# Substitutions in a nanobody against a HicA toxin

The target is an addiction module toxin of the HicA family, with the sequence: MTKLPVVSGKDVIKALNRAGFYIHHQKGSHVTLRKKEDVKVRVVVPLHRVIKRGTLRSIIKDAGLSVEEFIELLRG

The starting nanobody (VHH) has the sequence: QVQLQESGGGLVQPGGSLRLSCAASGFTFDDYLMSWVRQAPGEGREWVSTILAYSDDTYYADSVEGRFTIARDNVKNTLYLLMDSLKSDDTAVYYCARIYEDEYGDERSYWGQGTQVTVSS

Predicted structure:
């Protein structure tokens, strides 16, 4: 079972960009991303310096990624 | 009405530099994140860079990170892209974009006419 990394909102956005998401808009401390090939897929990322593990799990799931895929995207 | 006007494109040699500008009007520039998007001949749109509202945090595509710098001037309502170490693969029309979701959930995108950047090999 792959362990969730400790990451910031900025790290998450970078990983999602590599997975084909683009930054759509910002509301306060939250950024919404959409998938280029399927704009119905949206993910909201809080701009925290440390993302809570439960929130990170939800983001990864909403992005349609496994934890393993997400970790690969973090590393580039 | 929302207007975005890009300028500063041109023909440069590989390794050269350009500074793109985007003059914005018709909206409260300070309140919106702004993006650069490019389109090479025969290809789809490619996201290049985004600068957030308020914090001015910046994000870059892997292909340009370390070479391009996005900046904003909220007094002049102007978005910038400073491009260094240009490569032939950077040849494209560059668009300044304001993309947001309105209160009804509909995507709104506003683009300028674009400015051509050509890097001759």
């Amino acid at each position: 079972m792959t362990k969730l990394p400790v990451v910031s909102g900025k790290d998450v956005i970078k990983a999602l960009n590599r997975a084909g998401f683009y930054i759509h808009h910002q509301k306060g401390s939250h950024v919404t991303l959409r998938k280029k090939e399927d704009v119905k897929v949206r993910v909201v990322v809080p701009l925290h310096r440390v993302i809570k593990r439960g929130t990170l799990r939800s983001i990864i799931k909403d992005a349609g990624l496994s934890v393993e895929e997400f970790i690969e995207l973090l590393r580039g | 009405q929302v207007q975005l006007q890009e300028s500063g494109g041109g023909l440069v040699q590989p390794g050269g530099s350009l500074r793109l500008s985007c003059a914005a009007s018709g909206f409260t520039f300070d309140d919106y994140l702004m993006s650069w998007v490019r389109q090479a001949p025969g290809e789809g749109r490619e996201w290049v860079s985004t600068i957030l509202a308020y914090s001015d945090d910046t994000y870059y595509a892997d292909s340009v990170e370390g070479r391009f710098t996005i900046a904003r001037d909220n007094v002049k309502n102007t978005l910038y892209l400073l491009m260094d170490s240009l490569k032939s693969d950077d040849t494209a029309v560059y668009y300044c974009a304001r993309i947001y979701e309105d209160e009804y959930g509909d995507e709104r995108s506003y683009w300028g006419q674009g400015t051509q950047v050509t890097v001759s090999s």

Numbering runs sequentially along each chain and follows no antibody scheme. All structures and binding effects here are computed rather than measured, and may be mistaken.

The target site spans a helix (Lys10, Ile13, Lys14, Asn17), strand residues (Tyr22 to Lys27, and Val31) and the loop residues Gly28 and Leu47. At the start, the binder's CDR2 residue Tyr59 and nearby framework residues meet the helix. Binder Leu33, Thr50 and Leu52 rest on the strands, while CDR3 reaches target His24 and His25. Each variant is made from the running best, initially the starting design, and compared with it.

## 1. Y100Q and E107N

In the binder's CDR3, Tyr100 grazes target His24 and His25, and Glu107 rests against His24. With amides at both positions, predicted binding is about the same, and the starting design stays. The variant cannot be placed reliably, so its contacts are unknown.

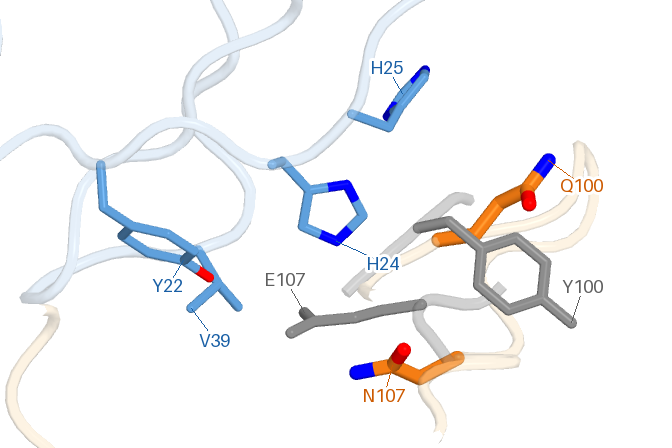
Y100Q and E107N near target Tyr22, His24, His25 and Val39, with old side chains gray, new ones orange and target residues blue. Dashes in these pictures mark polar contacts in a single prediction; only those that persist from model to model count as bonds in the text.

## 2. D30R

Binder Asp30, in CDR1, has no steady contact with the target. Reversing its charge gives a poorer predicted binder with no dependable pose. Contacts do not explain this, though added positive charge may suit a lysine- and arginine-rich target badly.

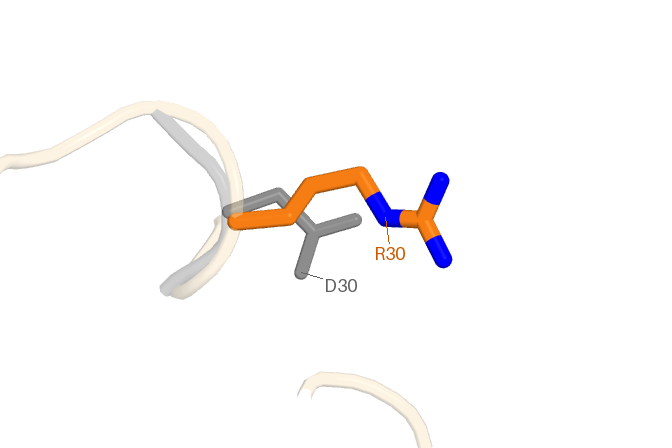
D30R, with no target residue close enough to draw.

## 3. L33Y and E107D

Binder Leu33, in CDR1, lies against target His25 and Gln26, and binder Glu107 against target His24. The pair of substitutions is disfavored by the calculation, and no clear pose emerges. Tyrosine may be too bulky here, but its effect cannot be separated from that of shortening the acid.

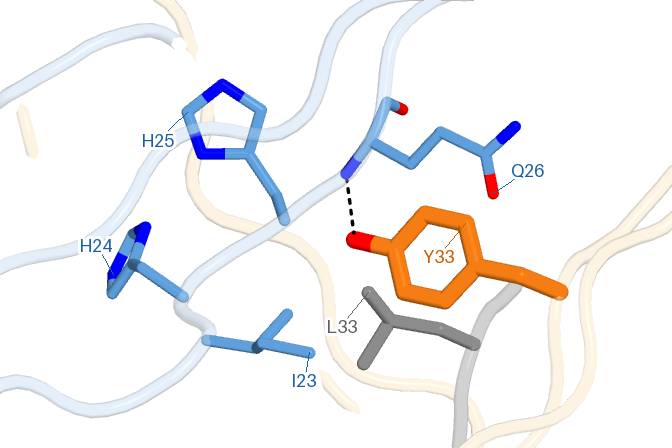
L33Y beside target Ile23, His24, His25 and Gln26.

## 4. L52K

Binder Leu52, in CDR2, touches target Gln26, Val31 and Leu47. Lysine here is expected to reduce affinity. Its contacts are uncertain, but pressing a charge against this largely nonpolar patch is plausibly costly.

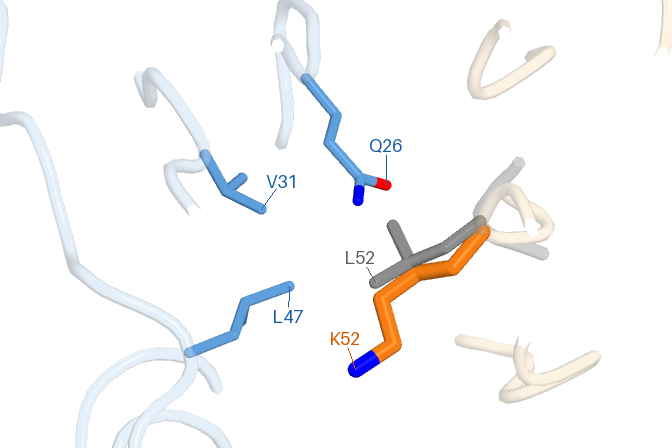
L52K beside target Gln26, Val31 and Leu47.

## 5. A53Q and D106R

Binder Ala53, in CDR2, makes a backbone hydrogen bond to target Gln26, while Asp106, in CDR3, has no steady partner. The variant is a better predicted binder and becomes the running best, carrying both substitutions forward.

Gln53 only brushes target Gln26 and Leu47, and Arg106 makes no lasting contact, but the pose shifts. The backbones of binder Asp31 and Leu33 now hydrogen-bond to target Gln26, and Leu33 trades target His25 for Val31. Binder Trp47 leaves target Asn17, and binder Leu52 leaves target Val31. In this pose, CDR3 residues 99 to 101 run along target His25 to Gly28. The gain may come from this new seating, though neither substitution can be credited alone.

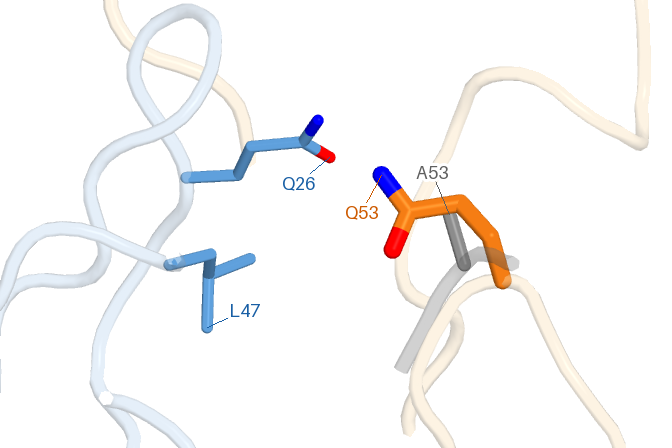
A53Q beside target Gln26 and Leu47.

## 6. T50M and Y100Q

Binder Thr50, in CDR2, sits on target Ile23. Binder Tyr100 now covers target Gln26, Lys27 and Gly28 and hydrogen-bonds to the Gly28 backbone. Replacing both is predicted to destabilize the complex greatly, leaving no reliable pose. Y100Q was tolerated in variant 1, but the tyrosine now has more contacts to lose. Crowding by methionine could also contribute.

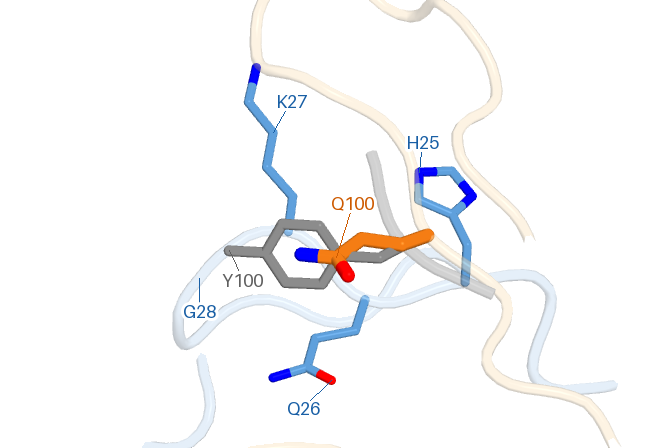
Y100Q with target His25, Gln26, Lys27 and Gly28.

## 7. Y32T and E101T

Binder Tyr32, in CDR1, skims target Gln26. Binder Glu101, in CDR3, hydrogen-bonds to target His25, pairs backbones with Gln26 and forms a salt bridge with Lys27. The double threonine variant is disfavored by the calculation.

Thr101 still bonds to His25 and touches Lys27, but the salt bridge and backbone pairing are gone. Thr32 still skims Gln26, while binder Asp31 and Tyr60 lose their backbone bonds to the target. Removing the acid beside Lys27 is a likely cost, although position 32 may share the blame.

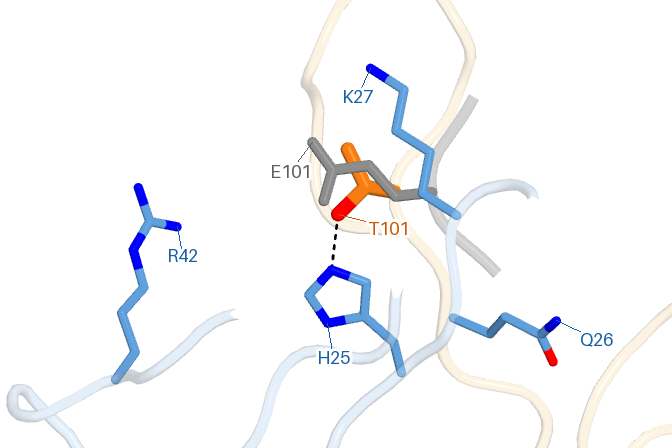
E101T beside target His25, Gln26, Lys27 and Arg42.

## 8. Y32S

Binder Tyr32, with its light touch on target Gln26, is now changed alone. Serine is expected to reduce affinity. It makes no steady contact, the pose moves, and binder Asp31 and Leu33 lose their backbone bonds to Gln26. New packing elsewhere, including binder Trp47 on target Asn17, apparently does not compensate. The ring may help hold its CDR1 neighbors in position.

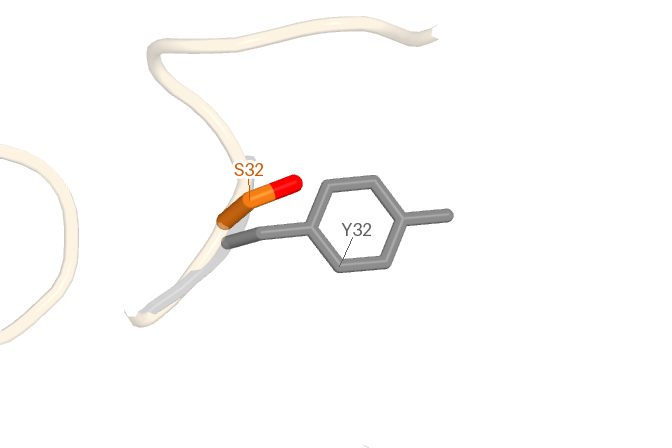
Y32S, with no target residue within drawing range.

## 9. Y100E and E101M

Binder Tyr100 and Glu101 together span target His25 to Gly28, supplying the Gly28 hydrogen bond and the Lys27 salt bridge. This variant is a far poorer predicted binder, and its placement is unresolved. Moving the acid one position earlier probably cannot make up for losing both the ring and the original charge pairing.

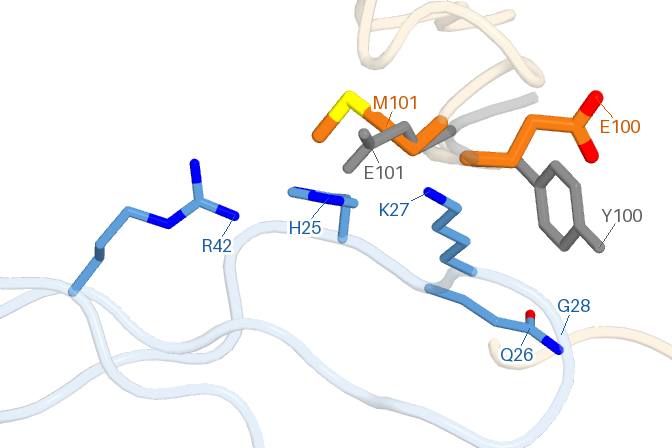
Y100E and E101M with target His25 to Gly28 and Arg42.

## 10. Y100E

Binder Tyr100, lying along target Gln26 to Gly28, becomes glutamate while Glu101 stays. The substitution is predicted to destabilize the complex. In a shifted pose, Glu100 only grazes target His24 and His25, and binder Asp31, Leu33 and Thr58 lose backbone bonds to the target. Despite the nearby target Lys27, this position seems to need a broad packing surface more than a negative charge.

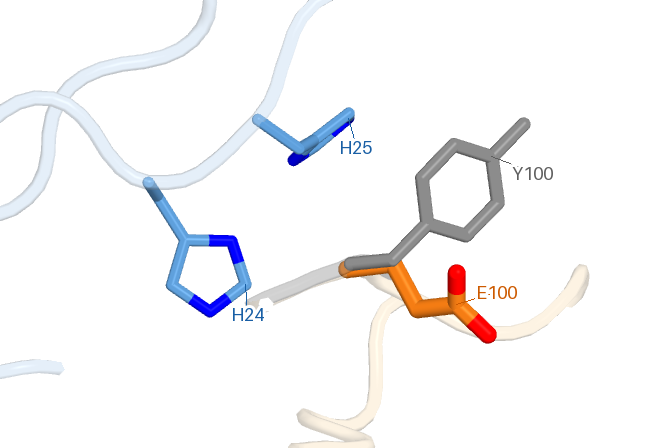
Y100E near target His24 and His25.

## 11. F29V and E107P

Neither binder Phe29, in CDR1, nor Glu107 steadily touches the target in the running best. Changing both gives a poorer predicted binder. Val29 remains out of contact, Pro107 brushes target His24 and Arg34, and the binder shifts, losing its CDR1 backbone bonds to target Gln26. Either a smaller residue supporting CDR1 or a rigid proline in CDR3 could alter loop shape.

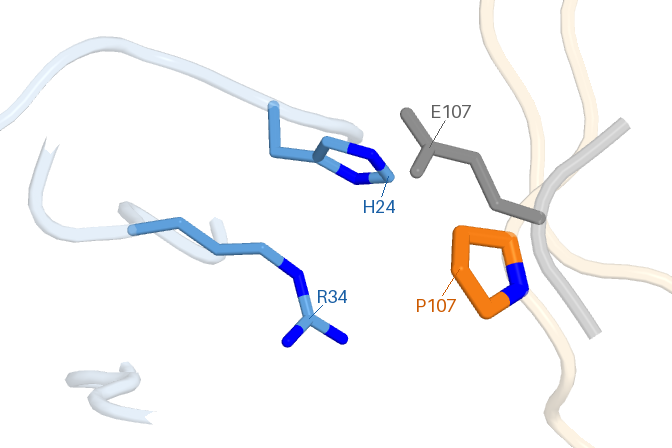
E107P near target His24 and Arg34.

## 12. Y59H and Y100F

Binder Tyr59 hydrogen-bonds to the backbone of target Lys10 and nestles against Ile13, Lys14, Asn17 and Ile23. Binder Tyr100 likewise bonds to target backbone, at Gly28. The calculation disfavors replacing the two.

His59 touches target Lys10, Ile13 and Ile23 without the hydrogen bond. The pose shifts, and Phe100 merely skims target His24 and His25. Both tyrosine hydroxyls may help set the binder's position, but this variant isolates neither.

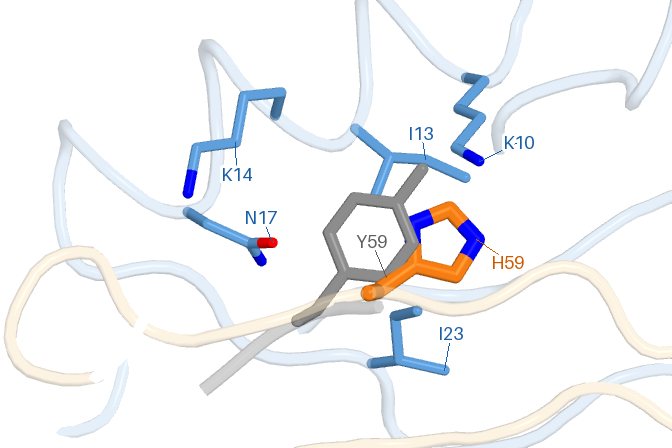
Y59H among target Lys10, Ile13, Lys14, Asn17 and Ile23.

## 13. Y100L

Leucine replaces the ring of binder Tyr100, which covers target Gln26, Lys27 and Gly28. This is expected to reduce affinity. The pose holds, but Leu100 reaches only Gln26, the Gly28 hydrogen bond disappears, and binder Asp31 loses its bond to Gln26. A nonpolar side chain seems to do only part of tyrosine's job.

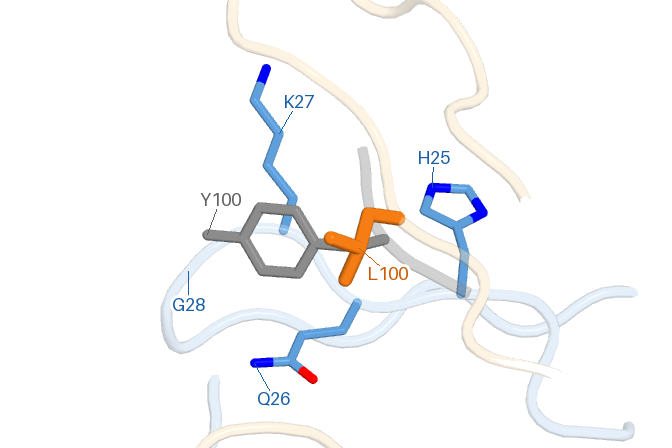
Y100L beside target His25, Gln26, Lys27 and Gly28.

## 14. Y59W

Binder Tyr59 sits between the target helix and target Ile23, bonded to the Lys10 backbone. Tryptophan is strongly disfavored by the calculation, and no trustworthy pose results. Its double ring may not fit this space, and it has no hydroxyl with which to reproduce the bond.

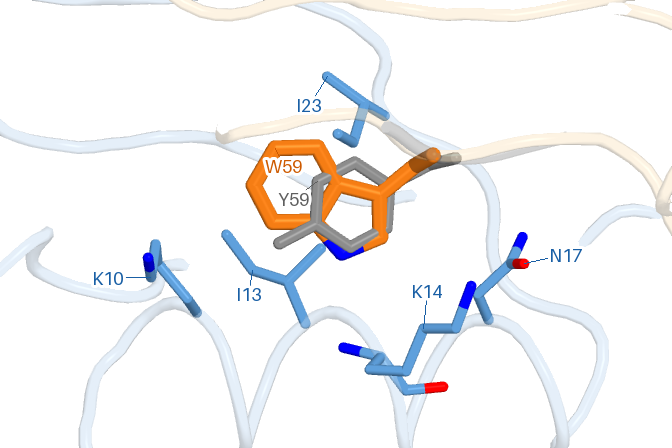
Y59W with target Lys10, Ile13, Lys14, Asn17 and Ile23.

## 15. Y32Q

Binder Tyr32, in marginal contact with target Gln26, becomes a flexible amide. The result is a poorer predicted binder. Gln32 finds no steady partner, the pose shifts, and the CDR1 backbone bonds to Gln26 are lost. Every variant at position 32 loses the bond from binder Asp31, which suggests that the tyrosine supports the loop.

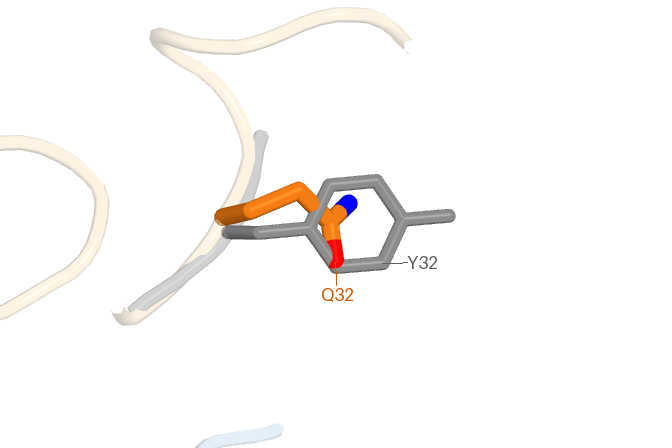
Y32Q, with no target residue near enough to show.

## 16. I99M

Binder Ile99, in CDR3, leans on target His25 and makes a backbone-to-backbone hydrogen bond with Gln26. Methionine is expected to enhance affinity greatly, and I99M joins the running best.

Met99 makes the same contacts, so these do not explain the gain. An unbranched, flexible side chain may fit against His25 with less strain while preserving the backbone pairing.

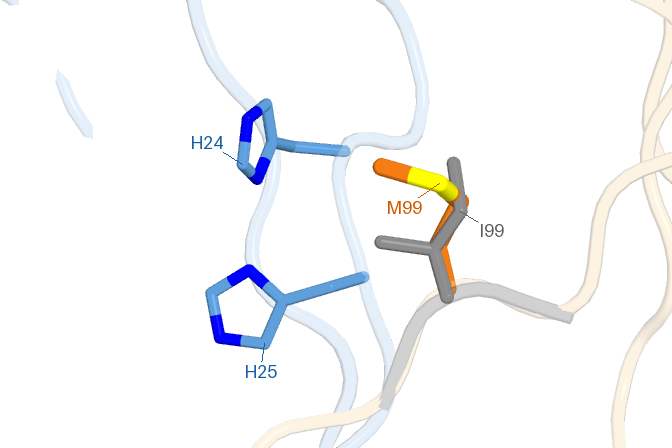
I99M beside target His24 and His25.

## 17. Y100A

Binder Tyr100 still lies along target Gln26 to Gly28 and bonds to the Gly28 backbone. Trimming it to alanine is predicted to destabilize the complex severely. Ala100 hardly reaches target His24 and His25, the pose shifts, and CDR1 loses its backbone bonds to Gln26. Binder Asp57 also stops packing against target Lys10. The tyrosine appears to anchor the wider arrangement.

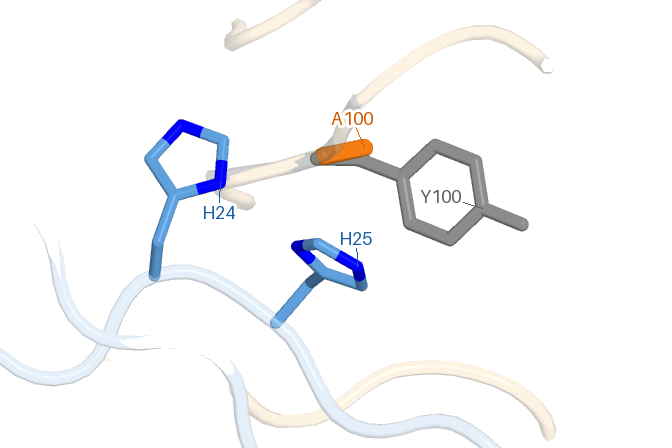
Y100A near target His24 and His25.

## 18. Y54G

Binder Tyr54, in CDR2, makes no steady target contact. Glycine is favored by the calculation, and this variant becomes the running best. Gly54 has no steady partner either, so contacts offer no explanation. Its greater backbone freedom may let the CDR2 turn relax.

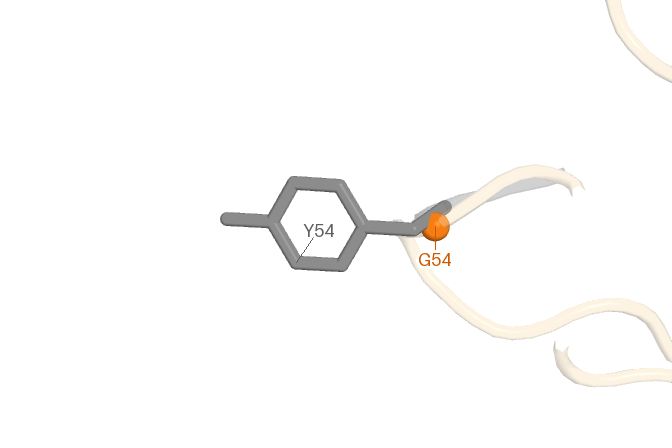
Y54G, with no target residue close enough to appear.

## The resulting design

The overall best is variant 18, which carries A53Q, Y54G, I99M and D106R. It is a far better predicted binder than the starting design, and its interface is modelled with confidence.

Its sequence is: QVQLQESGGGLVQPGGSLRLSCAASGFTFDDYLMSWVRQAPGEGREWVSTILQGSDDTYYADSVEGRFTIARDNVKNTLYLLMDSLKSDDTAVYYCARMYEDEYGRERSYWGQGTQVTVSS

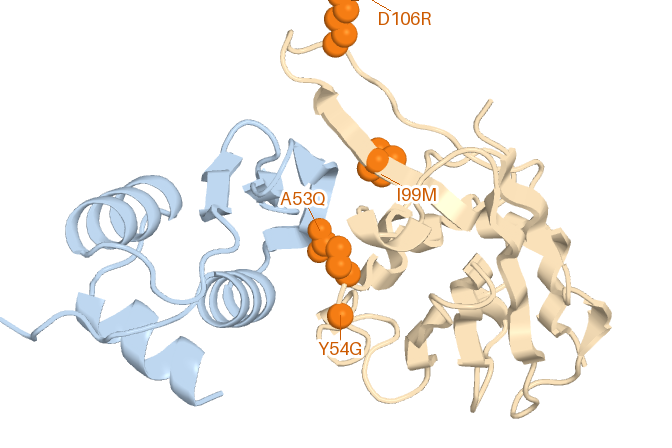
The final complex, with the target pale blue, the binder pale orange and side chains that differ from the start as orange spheres.

## What this target wants from a binder

The predictions favor a binder that holds both the target's helix and its His25 to Gly28 stretch. Along that stretch, they favor methionine at binder position 99 against target His25, tyrosine at 100 reaching the Gly28 backbone, and probably an acid at 101 opposite Lys27. Target Gln26 is the hub, hydrogen-bonded by the backbones of binder residues 31, 33, 99 and 101.

At the helix, tyrosine is favored at binder position 59, where it combines packing with a bond to the target Lys10 backbone. Binder Asp57 adds a salt bridge to that lysine, and the backbones of binder Thr58 and Tyr60 bond to target Lys14 and Asn17. Between the two regions, modestly sized binder Leu33 and Thr50 cover target Val31 and Ile23.

Residues with little direct contact also seem to matter: the calculation prefers tyrosine at binder position 32, glycine at 54, and Gln53 together with Arg106. It disfavors tryptophan at 59, lysine at 52 and arginine at 30, the last two tested only in the starting design. Once CDR3 lies along the target strand, the predictions argue against replacing Tyr100 or disturbing the CDR1 backbone bonds to target Gln26.